# Nanobody mutations against a Helicobacter methyltransferase

The target is a class I SAM-dependent methyltransferase from Helicobacter sp., possibly a single domain of it.

Target sequence: MKKETIESIYNADFYKQQAQLSYQSATFILEYLKGVLPNLKSVIDVGCGVGTWLKAWKDLNPKIQIAGIDGNSVDEKYYWIPLSSYAEVNLTQPCANLLKQITSHFAPPQ

Starting nanobody, numbered sequentially along the chain: QVQLQESGGGLVQAGGSLRLSCAASGSISNYLSMGWYRQAPGKQRELLASIFSSGGTNYADSVKDRFTISRDNAKNTVYLQINSLKPEDTAVYYCNSANLSDDLRPEDYWGQGTQVTVSS

Here is the predicted structure of the unmutated complex.
């Protein structure tokens, strides 16, 4: 029990560090891209994980529409983005099928 | 536990300036960003400025020419310099931070707000 508790704490600290570094990298890179792409209205992240980069996009431009897809999902409490902006999609399928699923899932609102 | 305390608000004539301060206490090791928001009566809270751990900043278009966010890491304090104030800037100004929770997702922390009132 104590060993598992210590290992849980250690793993959580490691994942916090990785998530923080990922977000820092994202804000650094996307701040530059925002200056180059000032009229960007929407973004999709293919292989988004828990959405750290999409969160950074939204933090830099609150009006941007975000969508993320990933082949693996985790417990919903770990996601940095609203689940309405996320879809689990098999990323190894042909591009035509993948694009069809993306379009169907994230259709523009009326 | 992140605790945020704003100060520096008050009554000022149109065209004037104020410097708002937000002192953070407790642990800020999971700190992702800090920012300033405002809320006028009957309106939604709006983001004015953010400063990220990278040092980068972001501003709402409505204030980018008049407001400046800055940070003093040694004092765990973020500032908002608000210049050329107009009556429509009258609002409660809130400090915010975004920190990682134990569930490895961002959580927002808020101060109690400081009132800025701009007379015409």
């Amino acid at each position: 029990m104590k060993k598992e508790t210590i290992e849980s704490i250690y793993n959580a600290d490691f994942y916090k560090q990785q998530a923080q570094l990922s977000y820092q990298s994202a804000t650094f890179i996307l701040e530059y891209l925002k200056g180059v792409l000032p009229n960007l209205k929407s973004v999709i992240d293919v292989g988004c994980g828990v959405g750290t980069w999409l969160k950074a996009w939204k933090d830099l431009n609150p009006k941007i529409q975000i969508a993320g897809i990933d082949g693996n999902s985790v417990d919903e409490k770990y996601y940095w983005i609203p689940l309405s902006s996320y879809a689990e999609v098999n990323l190894t399928q042909p591009c035509a099928n993948l694009l069809k699923q993306i379009t169907s899932h994230f259709a523009p609102p009326q | 536990q992140v605790q945020l305390q704003e100060s520096g608000g008050g009554l000022v004539q149109a065209g004037g300036s104020l410097r708002l301060s937000c002192a953070a206490s407790g642990s800020i090791s999971n700190y992702l960003s800090m920012g300033w928001y405002r809320q006028a009566p009957g309106k939604q809270r709006e983001l004015l400025a953010s400063i990220f751990s990278s040092g980068g900043t972001n501003y709402a278009d409505s204030v980018k020419d008049r407001f400046t966010i800055s940070r003093d890491n040694a004092k765990n304090t973020v500032y908002l310099q608000i210049n050329s104030l107009k009556p429509e800037d009258t609002a409660v100004y809130y400090c915010n931070s975004a920190n990682l929770s134990d569930d490895l997702r961002p959580e927002d922390y808020w101060g109690q707000g400081t009132q800025v009132t701009v007379s015409s």

All structures and effects on binding described here are computed predictions, not laboratory measurements.

## Round 1: glutamate in place of Ala98

With glutamate in place of the binder's Ala98, in CDR3, predicted affinity stands above that of the starting design. Alanine makes no lasting contact, whereas glutamate reaches the target's Lys55 and forms a salt bridge. That pairing probably outweighs the like charge of nearby target Asp59. The binder's Ser54 also gains a hydrogen bond to target Thr27. This variant becomes the working design.

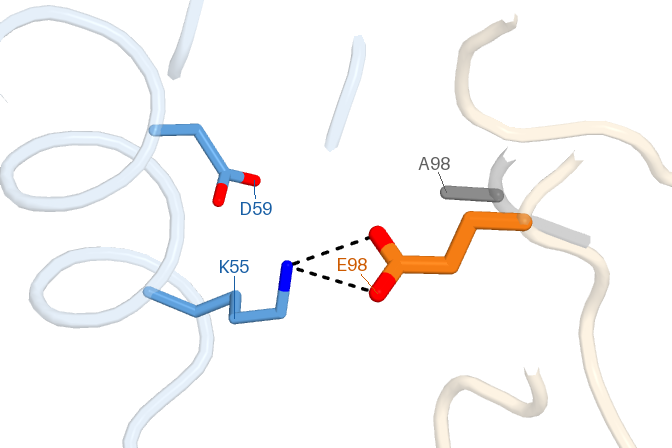
Glutamate in place of Ala98 beside Lys55 and Asp59, with the old side chain gray, the new one orange and target residues blue. These views use one predicted model apiece and draw its polar contacts as dashes; the description keeps to bonds found in a majority of the models.

## Round 2: valine in place of Asn30

Valine in place of Asn30, in CDR1, leaves the binder's predicted potency about the same. Asparagine rests against the target's Lys16, and valine touches both Lys16 and Gln20. The extra nonpolar contact apparently adds little, and Asn30 stays.

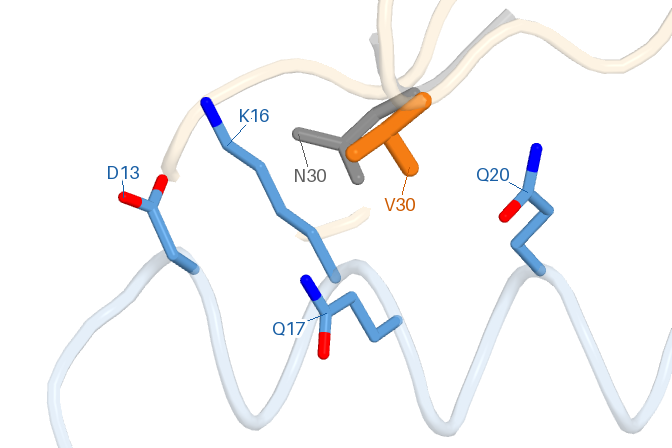
Valine in place of Asn30, near target Asp13, Lys16, Gln17 and Gln20.

## Round 3: asparagine in place of Tyr31

Asparagine in place of Tyr31, also in CDR1, neither helps nor hurts modelled binding. Both residues hydrogen-bond to the target's Gln20 through their backbone, which likely explains why the ring is dispensable. The working design keeps Tyr31.

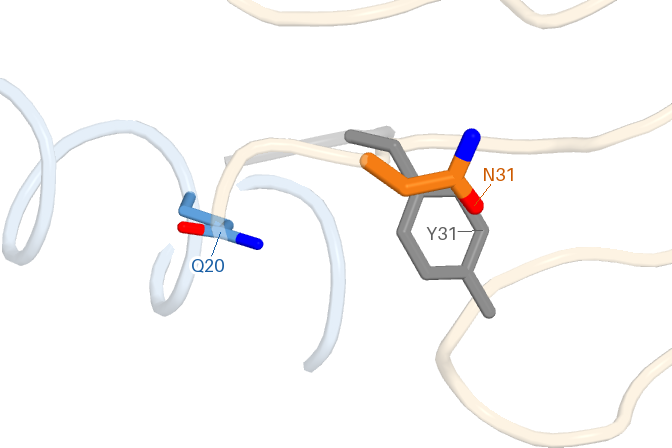
Asparagine in place of Tyr31, with target Gln20.

## Round 4: tyrosine in place of Ser53

In the binder's CDR2, tyrosine in place of Ser53 does not appreciably alter predicted affinity. Serine's hydrogen bond to the target's Gln24 gives way to packing against Gln20 and Gln24. The exchange seems to be an even one, and it is not carried forward.

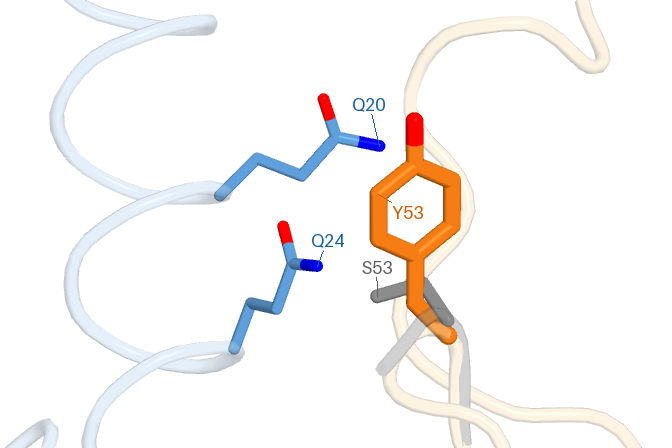
Tyrosine in place of Ser53, beside target Gln20 and Gln24.

## Round 5: isoleucine in place of Ser53 and Leu100

The variant with isoleucine in place of both Ser53 in CDR2 and Leu100 in CDR3 is predicted to be beneficial. Ile53 gives up the hydrogen bond to the target's Gln24 and lies against Gln20, Tyr23 and Gln24, a helical surface that may suit a compact hydrophobic group. Ile100 keeps leucine's target partners: Lys16, Ala19, Gln20 and Trp80.

Nearby, the binder's Ser54 and Gly56 backbone gain hydrogen bonds to target Glu31, while its Phe52 loses contact with target Tyr23 and Thr27. This round alone cannot apportion the credit. Both mutations enter the working design.

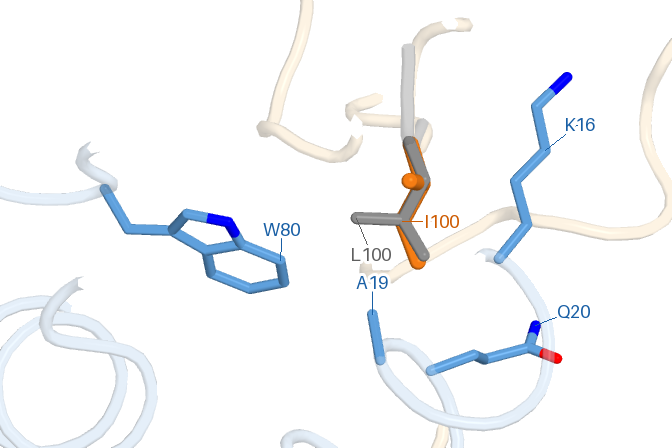
Isoleucine in place of Leu100, among target Lys16, Ala19, Gln20 and Trp80.

## Round 6: threonine in place of Asp103 and Pro106

With threonine in place of both Asp103 and Pro106, in CDR3, computed affinity falls below that of the working design. Position 103 only grazes the target's Lys77 and Tyr78 either way, and Thr106 meets target Lys55 and Trp80 as proline does. However, the binder's Arg105 loses a hydrogen bond to the backbone of target Tyr79, and the new CDR2 bonds to target Glu31 disappear. Removing proline may loosen the loop, though neither mutation is isolated. Both are dropped.

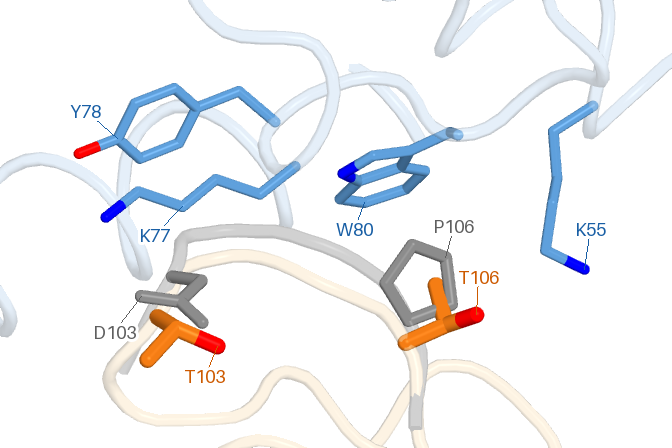
Threonine in place of Asp103 and Pro106, with target Lys55, Lys77, Tyr78 and Trp80.

## Round 7: tyrosine in place of Phe52

Tyrosine in place of Phe52, in CDR2, renders the binder far less potent in the prediction. Phenylalanine sits against the target's Asp59 and Leu60. With tyrosine, the nanobody adopts a different pose and the ring lands on target Lys77. The original site plausibly lacks room or a polar partner for the added hydroxyl. Phe52 stays.

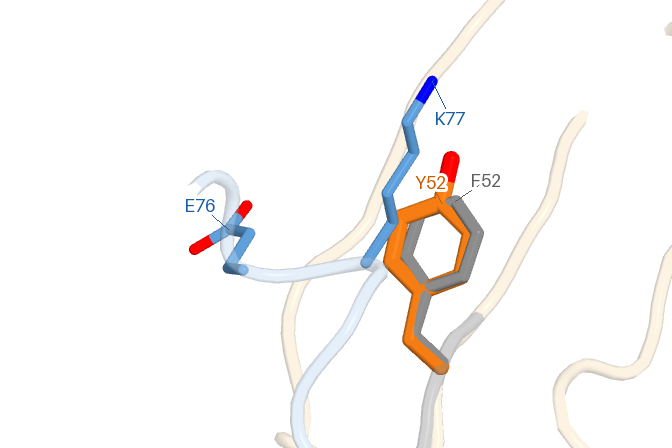
Tyrosine in place of Phe52, with target Glu76 and Lys77 and the old binder laid onto the new pose.

## Round 8: aspartate in place of Ser101

Aspartate in place of Ser101, in CDR3, makes no clear difference to modelled binding. Both side chains merely brush the target's Lys16, so the added charge finds no salt bridge. The binder's Gly56 loses its backbone bond to target Glu31 at no evident cost. Serine is retained.

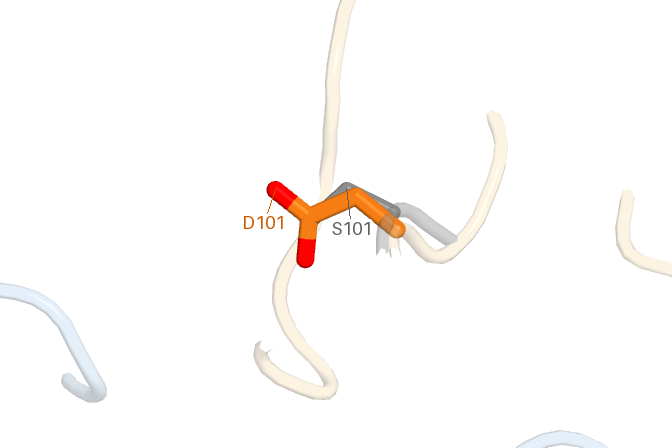
Aspartate in place of Ser101, with no target residue close enough to draw.

## Round 9: leucine in place of Ile100

Restoring leucine in place of Ile100, in CDR3, leaves the binder's expected affinity essentially unchanged. Either isomer nestles among the target's Lys16, Ala19, Gln20 and Trp80. The hydrogen bonds from the binder's Ser54 and Gly56 to target Glu31 vanish without apparent penalty. Since this variant still carries Ile53, it points to that mutation as the main source of the gain in round 5. The working design keeps Ile100.

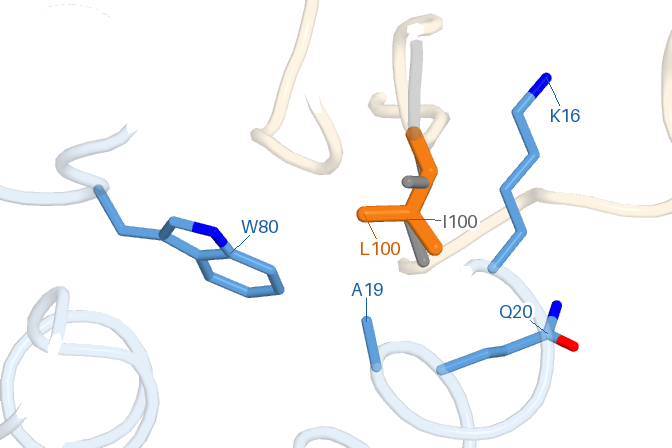
Leucine in place of Ile100, among target Lys16, Ala19, Gln20 and Trp80.

## Round 10: isoleucine in place of Leu32

The computed verdict on isoleucine in place of Leu32, in CDR1, is that it is inconsequential. Leucine touches the target's Gln20, Tyr23 and Trp80, while isoleucine no longer reaches Trp80. The binder's Phe52 regains contact with target Tyr23, perhaps compensating, and its Arg105 loses the bond to target Tyr79. Leu32 remains.

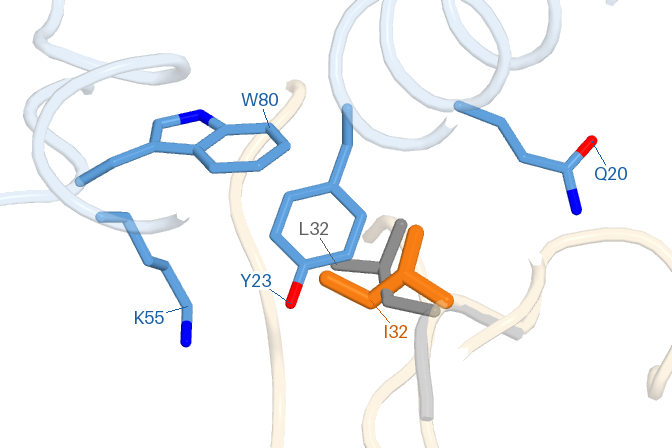
Isoleucine in place of Leu32, near target Gln20, Tyr23, Lys55 and Trp80.

## Round 11: valine in place of Gly56

With valine in place of Gly56, in CDR2, predicted affinity rises above that of the working design. Glycine offers the target's Glu31 a backbone hydrogen bond, whereas valine packs against that residue. The loop's other contacts shift too: Phe52 regains target Tyr23 and Thr27, Ile53 leaves Tyr23, and Ser54 picks up Gln24 while losing its bond to Glu31. Added nonpolar surface and a less flexible backbone may both contribute. Val56 joins the working design.

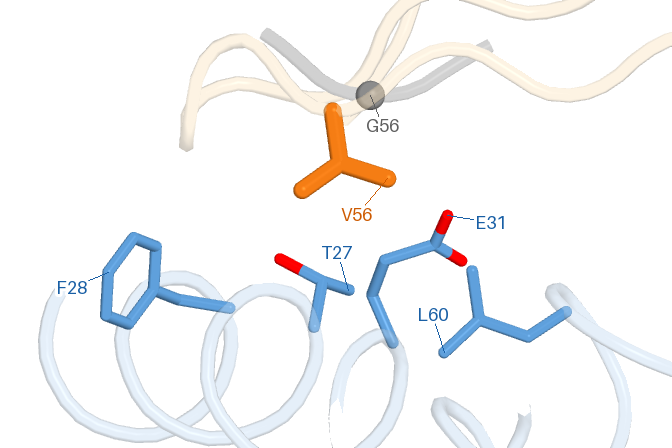
Valine in place of Gly56, near target Thr27, Phe28, Glu31 and Leu60.

## Round 12: proline in place of Ile100, glutamate in place of Ser101

Proline in place of Ile100 with glutamate in place of Ser101, both in CDR3, makes the modelled binder much less potent. Proline retains the target's Lys16 and Gln20 but misses Ala19 and Trp80, and glutamate, like serine, hardly reaches Lys16. CDR1 also loses its grip, including the backbone bonds from Ser29 and Tyr31 to target Gln20. Proline's short, constrained ring is the likelier cause, but the pair is tested only together. Neither is kept.

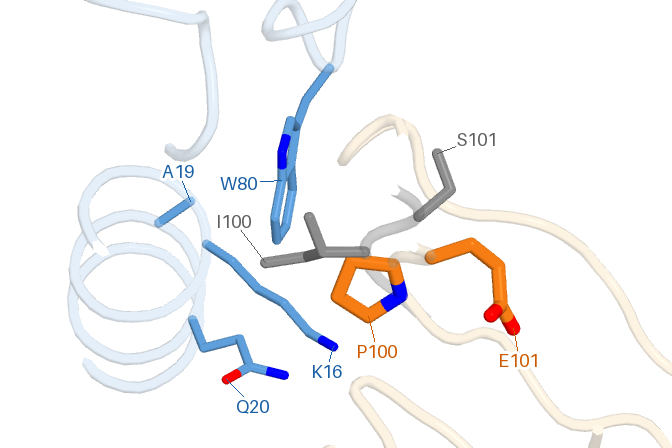
Proline in place of Ile100 and glutamate in place of Ser101, with target Lys16, Ala19, Gln20 and Trp80.

## Round 13: tyrosine in place of Leu32, methionine in place of Glu98

Tyrosine in place of Leu32 in CDR1, combined with methionine in place of Glu98 in CDR3, severely hurts predicted binding. Tyrosine keeps leucine's contacts and adds hydrogen bonds to the target backbone at Lys16 and Gln20, but the binder's Ser29 and Asn30 lose their hold on those residues. Methionine touches target Tyr23 and forfeits the salt bridge to Lys55. The lost charge, crowding by the ring, or both could be responsible. The working design is unchanged.

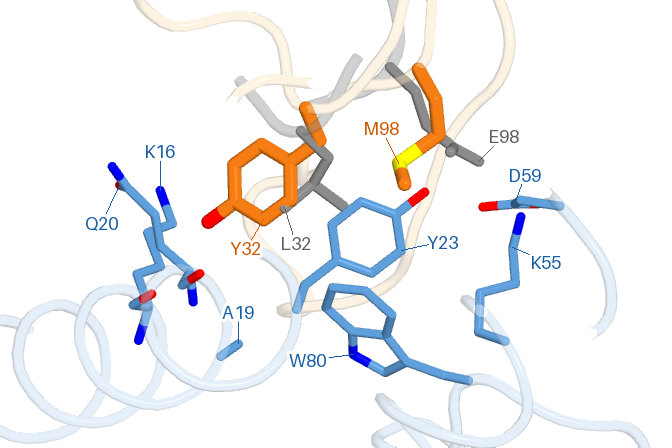
Tyrosine in place of Leu32 and methionine in place of Glu98, with target residues including Lys16, Gln20, Tyr23 and Lys55.

## Round 14: tyrosine in place of Ser54, leucine in place of Ser101

Within the binder, tyrosine in place of Ser54 in CDR2 and leucine in place of Ser101 in CDR3 sharply decrease expected affinity. Ser54 fits against the target's Gln24 and Phe28 and hydrogen-bonds to Thr27, while tyrosine keeps only Gln24. Leu101 gains a backbone bond to target Lys16, yet the binder's Ser29, Asn30 and Ile53 all shed contacts. The ring may be too bulky, although leucine's share is unknown. Both mutations are discarded.

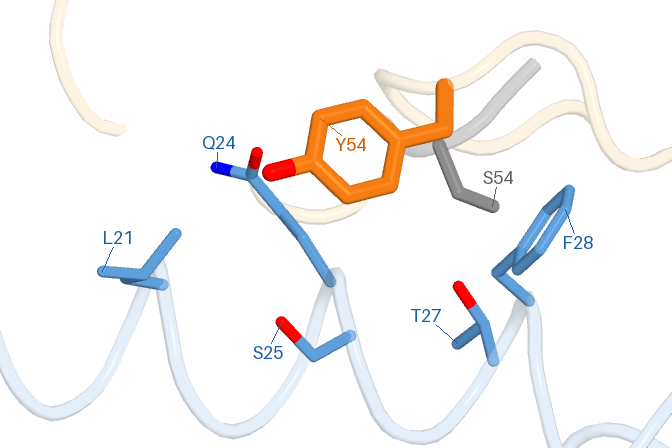
Tyrosine in place of Ser54, near target Leu21, Gln24, Ser25, Thr27 and Phe28.

## Round 15: glycine in place of Ser54, asparagine in place of Leu104

The variant with glycine in place of Ser54 in CDR2 and asparagine in place of Leu104 in CDR3 is predicted to be strongly detrimental. No reliable pose emerges, so its contacts cannot be read. In the working design, Leu104 lies among the target's Ala12, Tyr15, Lys16 and Tyr78, with a backbone bond to Trp80. Polar asparagine probably suits that largely hydrophobic patch poorly, and glycine lacks the hydroxyl that bonds to target Thr27. Either could matter, and neither is adopted.

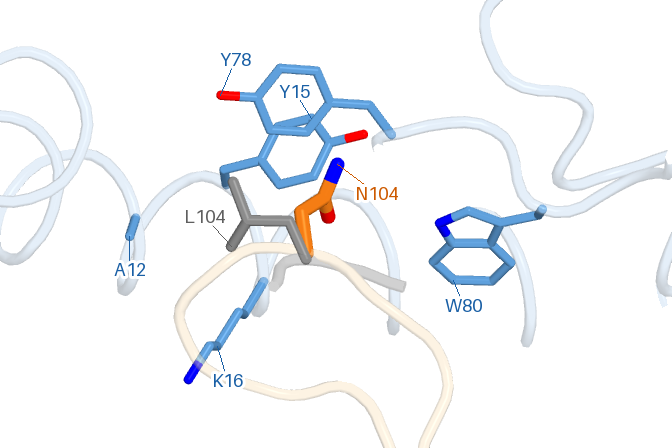
Asparagine in place of Leu104, laid onto the earlier design's pose, with target Ala12, Tyr15, Lys16, Tyr78 and Trp80.

## Round 16: lysine in place of Pro106

With lysine in place of Pro106, in CDR3, modelled affinity stands below that of the working design. Lysine still contacts the target's Lys55 and Trp80, but the binder's Ile100 slips off target Ala19 and Gln20. Together with round 6, this suggests that proline holds the loop in shape. A positive charge beside Lys55 may add to the cost. Pro106 stays.

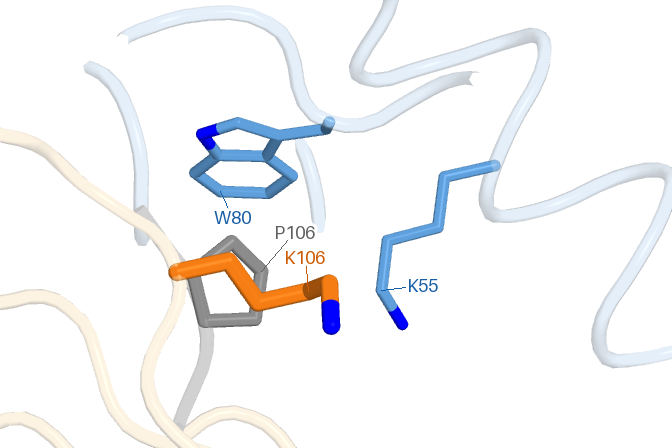
Lysine in place of Pro106, beside target Lys55 and Trp80.

## Round 17: phenylalanine in place of Tyr31

Phenylalanine in place of Tyr31, in CDR1, renders the binder neither more nor less potent in the prediction. The backbone hydrogen bond to the target's Gln20 persists, as it does with asparagine, so the side chain again seems to matter little. Tyrosine is retained.

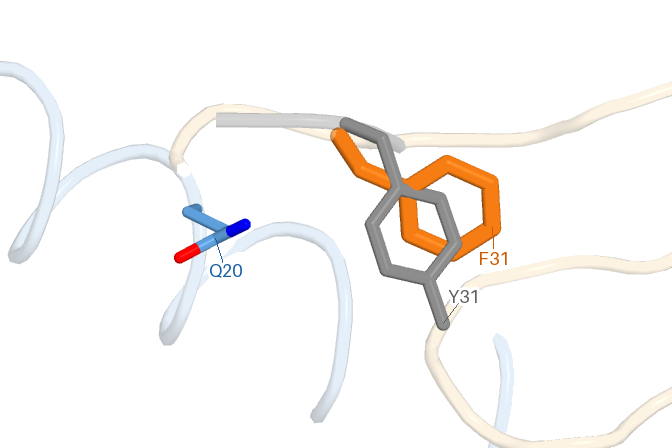
Phenylalanine in place of Tyr31, with target Gln20.

## Round 18: phenylalanine in place of Ser54

Phenylalanine in place of Ser54, in CDR2, greatly hurts computed binding. The ring still meets the target's Gln24 and Phe28 but cannot hydrogen-bond to Thr27, and the binder's Asn30 loses target Lys16. New contacts from its Val56 and Asn58 to target Phe28 and Leu60 do not compensate. Tyrosine, glycine and phenylalanine all lack serine's small, well-placed hydroxyl, which may be what this site needs, though only phenylalanine is tested alone. Ser54 stays.

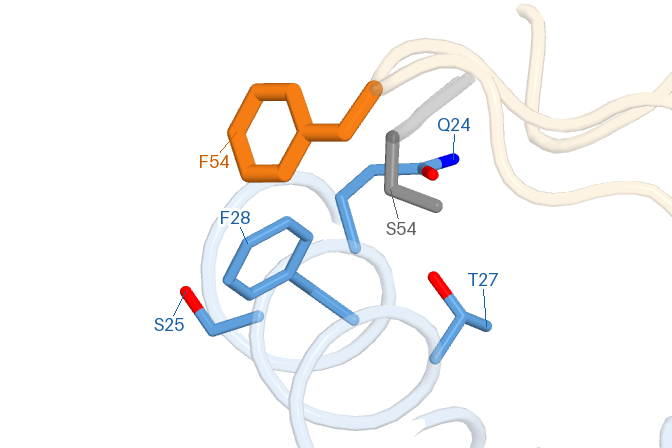
Phenylalanine in place of Ser54, near target Gln24, Ser25, Thr27 and Phe28.

## The final design

The best design is the one from round 11, carrying Ile53, Val56, Glu98 and Ile100. It is predicted to bind far better than the starting nanobody, and its interface is modelled with confidence.

Final sequence: QVQLQESGGGLVQAGGSLRLSCAASGSISNYLSMGWYRQAPGKQRELLASIFISGVTNYADSVKDRFTISRDNAKNTVYLQINSLKPEDTAVYYCNSENISDDLRPEDYWGQGTQVTVSS

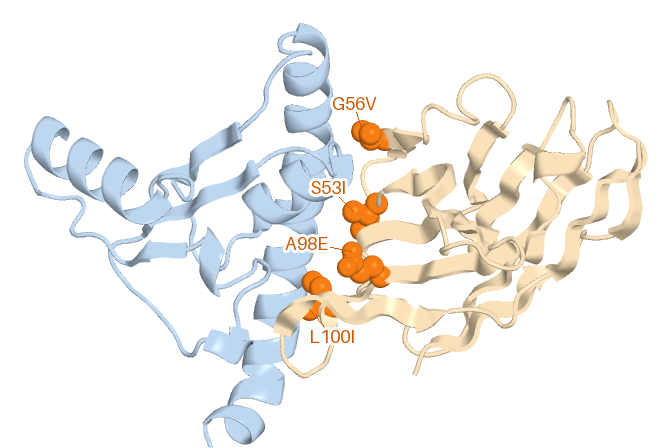
The final complex, with the target pale blue, the binder pale orange and side chains that differ from the start as orange spheres.

## What this target wants from a binder

In CDR2, the predictions favor compact hydrophobic residues along the target helix from Gln20 to Glu31, with isoleucine at binder position 53 and valine at 56. Between them, Ser54 bonds to target Thr27. Binder Phe52 covers target Tyr23, Thr27, Asp59 and Leu60.

In CDR3, they favor glutamate at 98 to pair with target Lys55, leucine or isoleucine at 100 against target Ala19 and Trp80, and proline at 106. Leu104 also looks worth keeping, though it is never changed alone. CDR1 holds target Gln20 partly through its backbone and accepts the substitutions tried at 30 and 31, as well as isoleucine at 32.

The predictions argue against tyrosine at binder position 52, aromatic rings at 54 and replacing Pro106. Proline at 100, and tyrosine at 32 with methionine at 98, also warrant caution, though that evidence comes from paired mutations.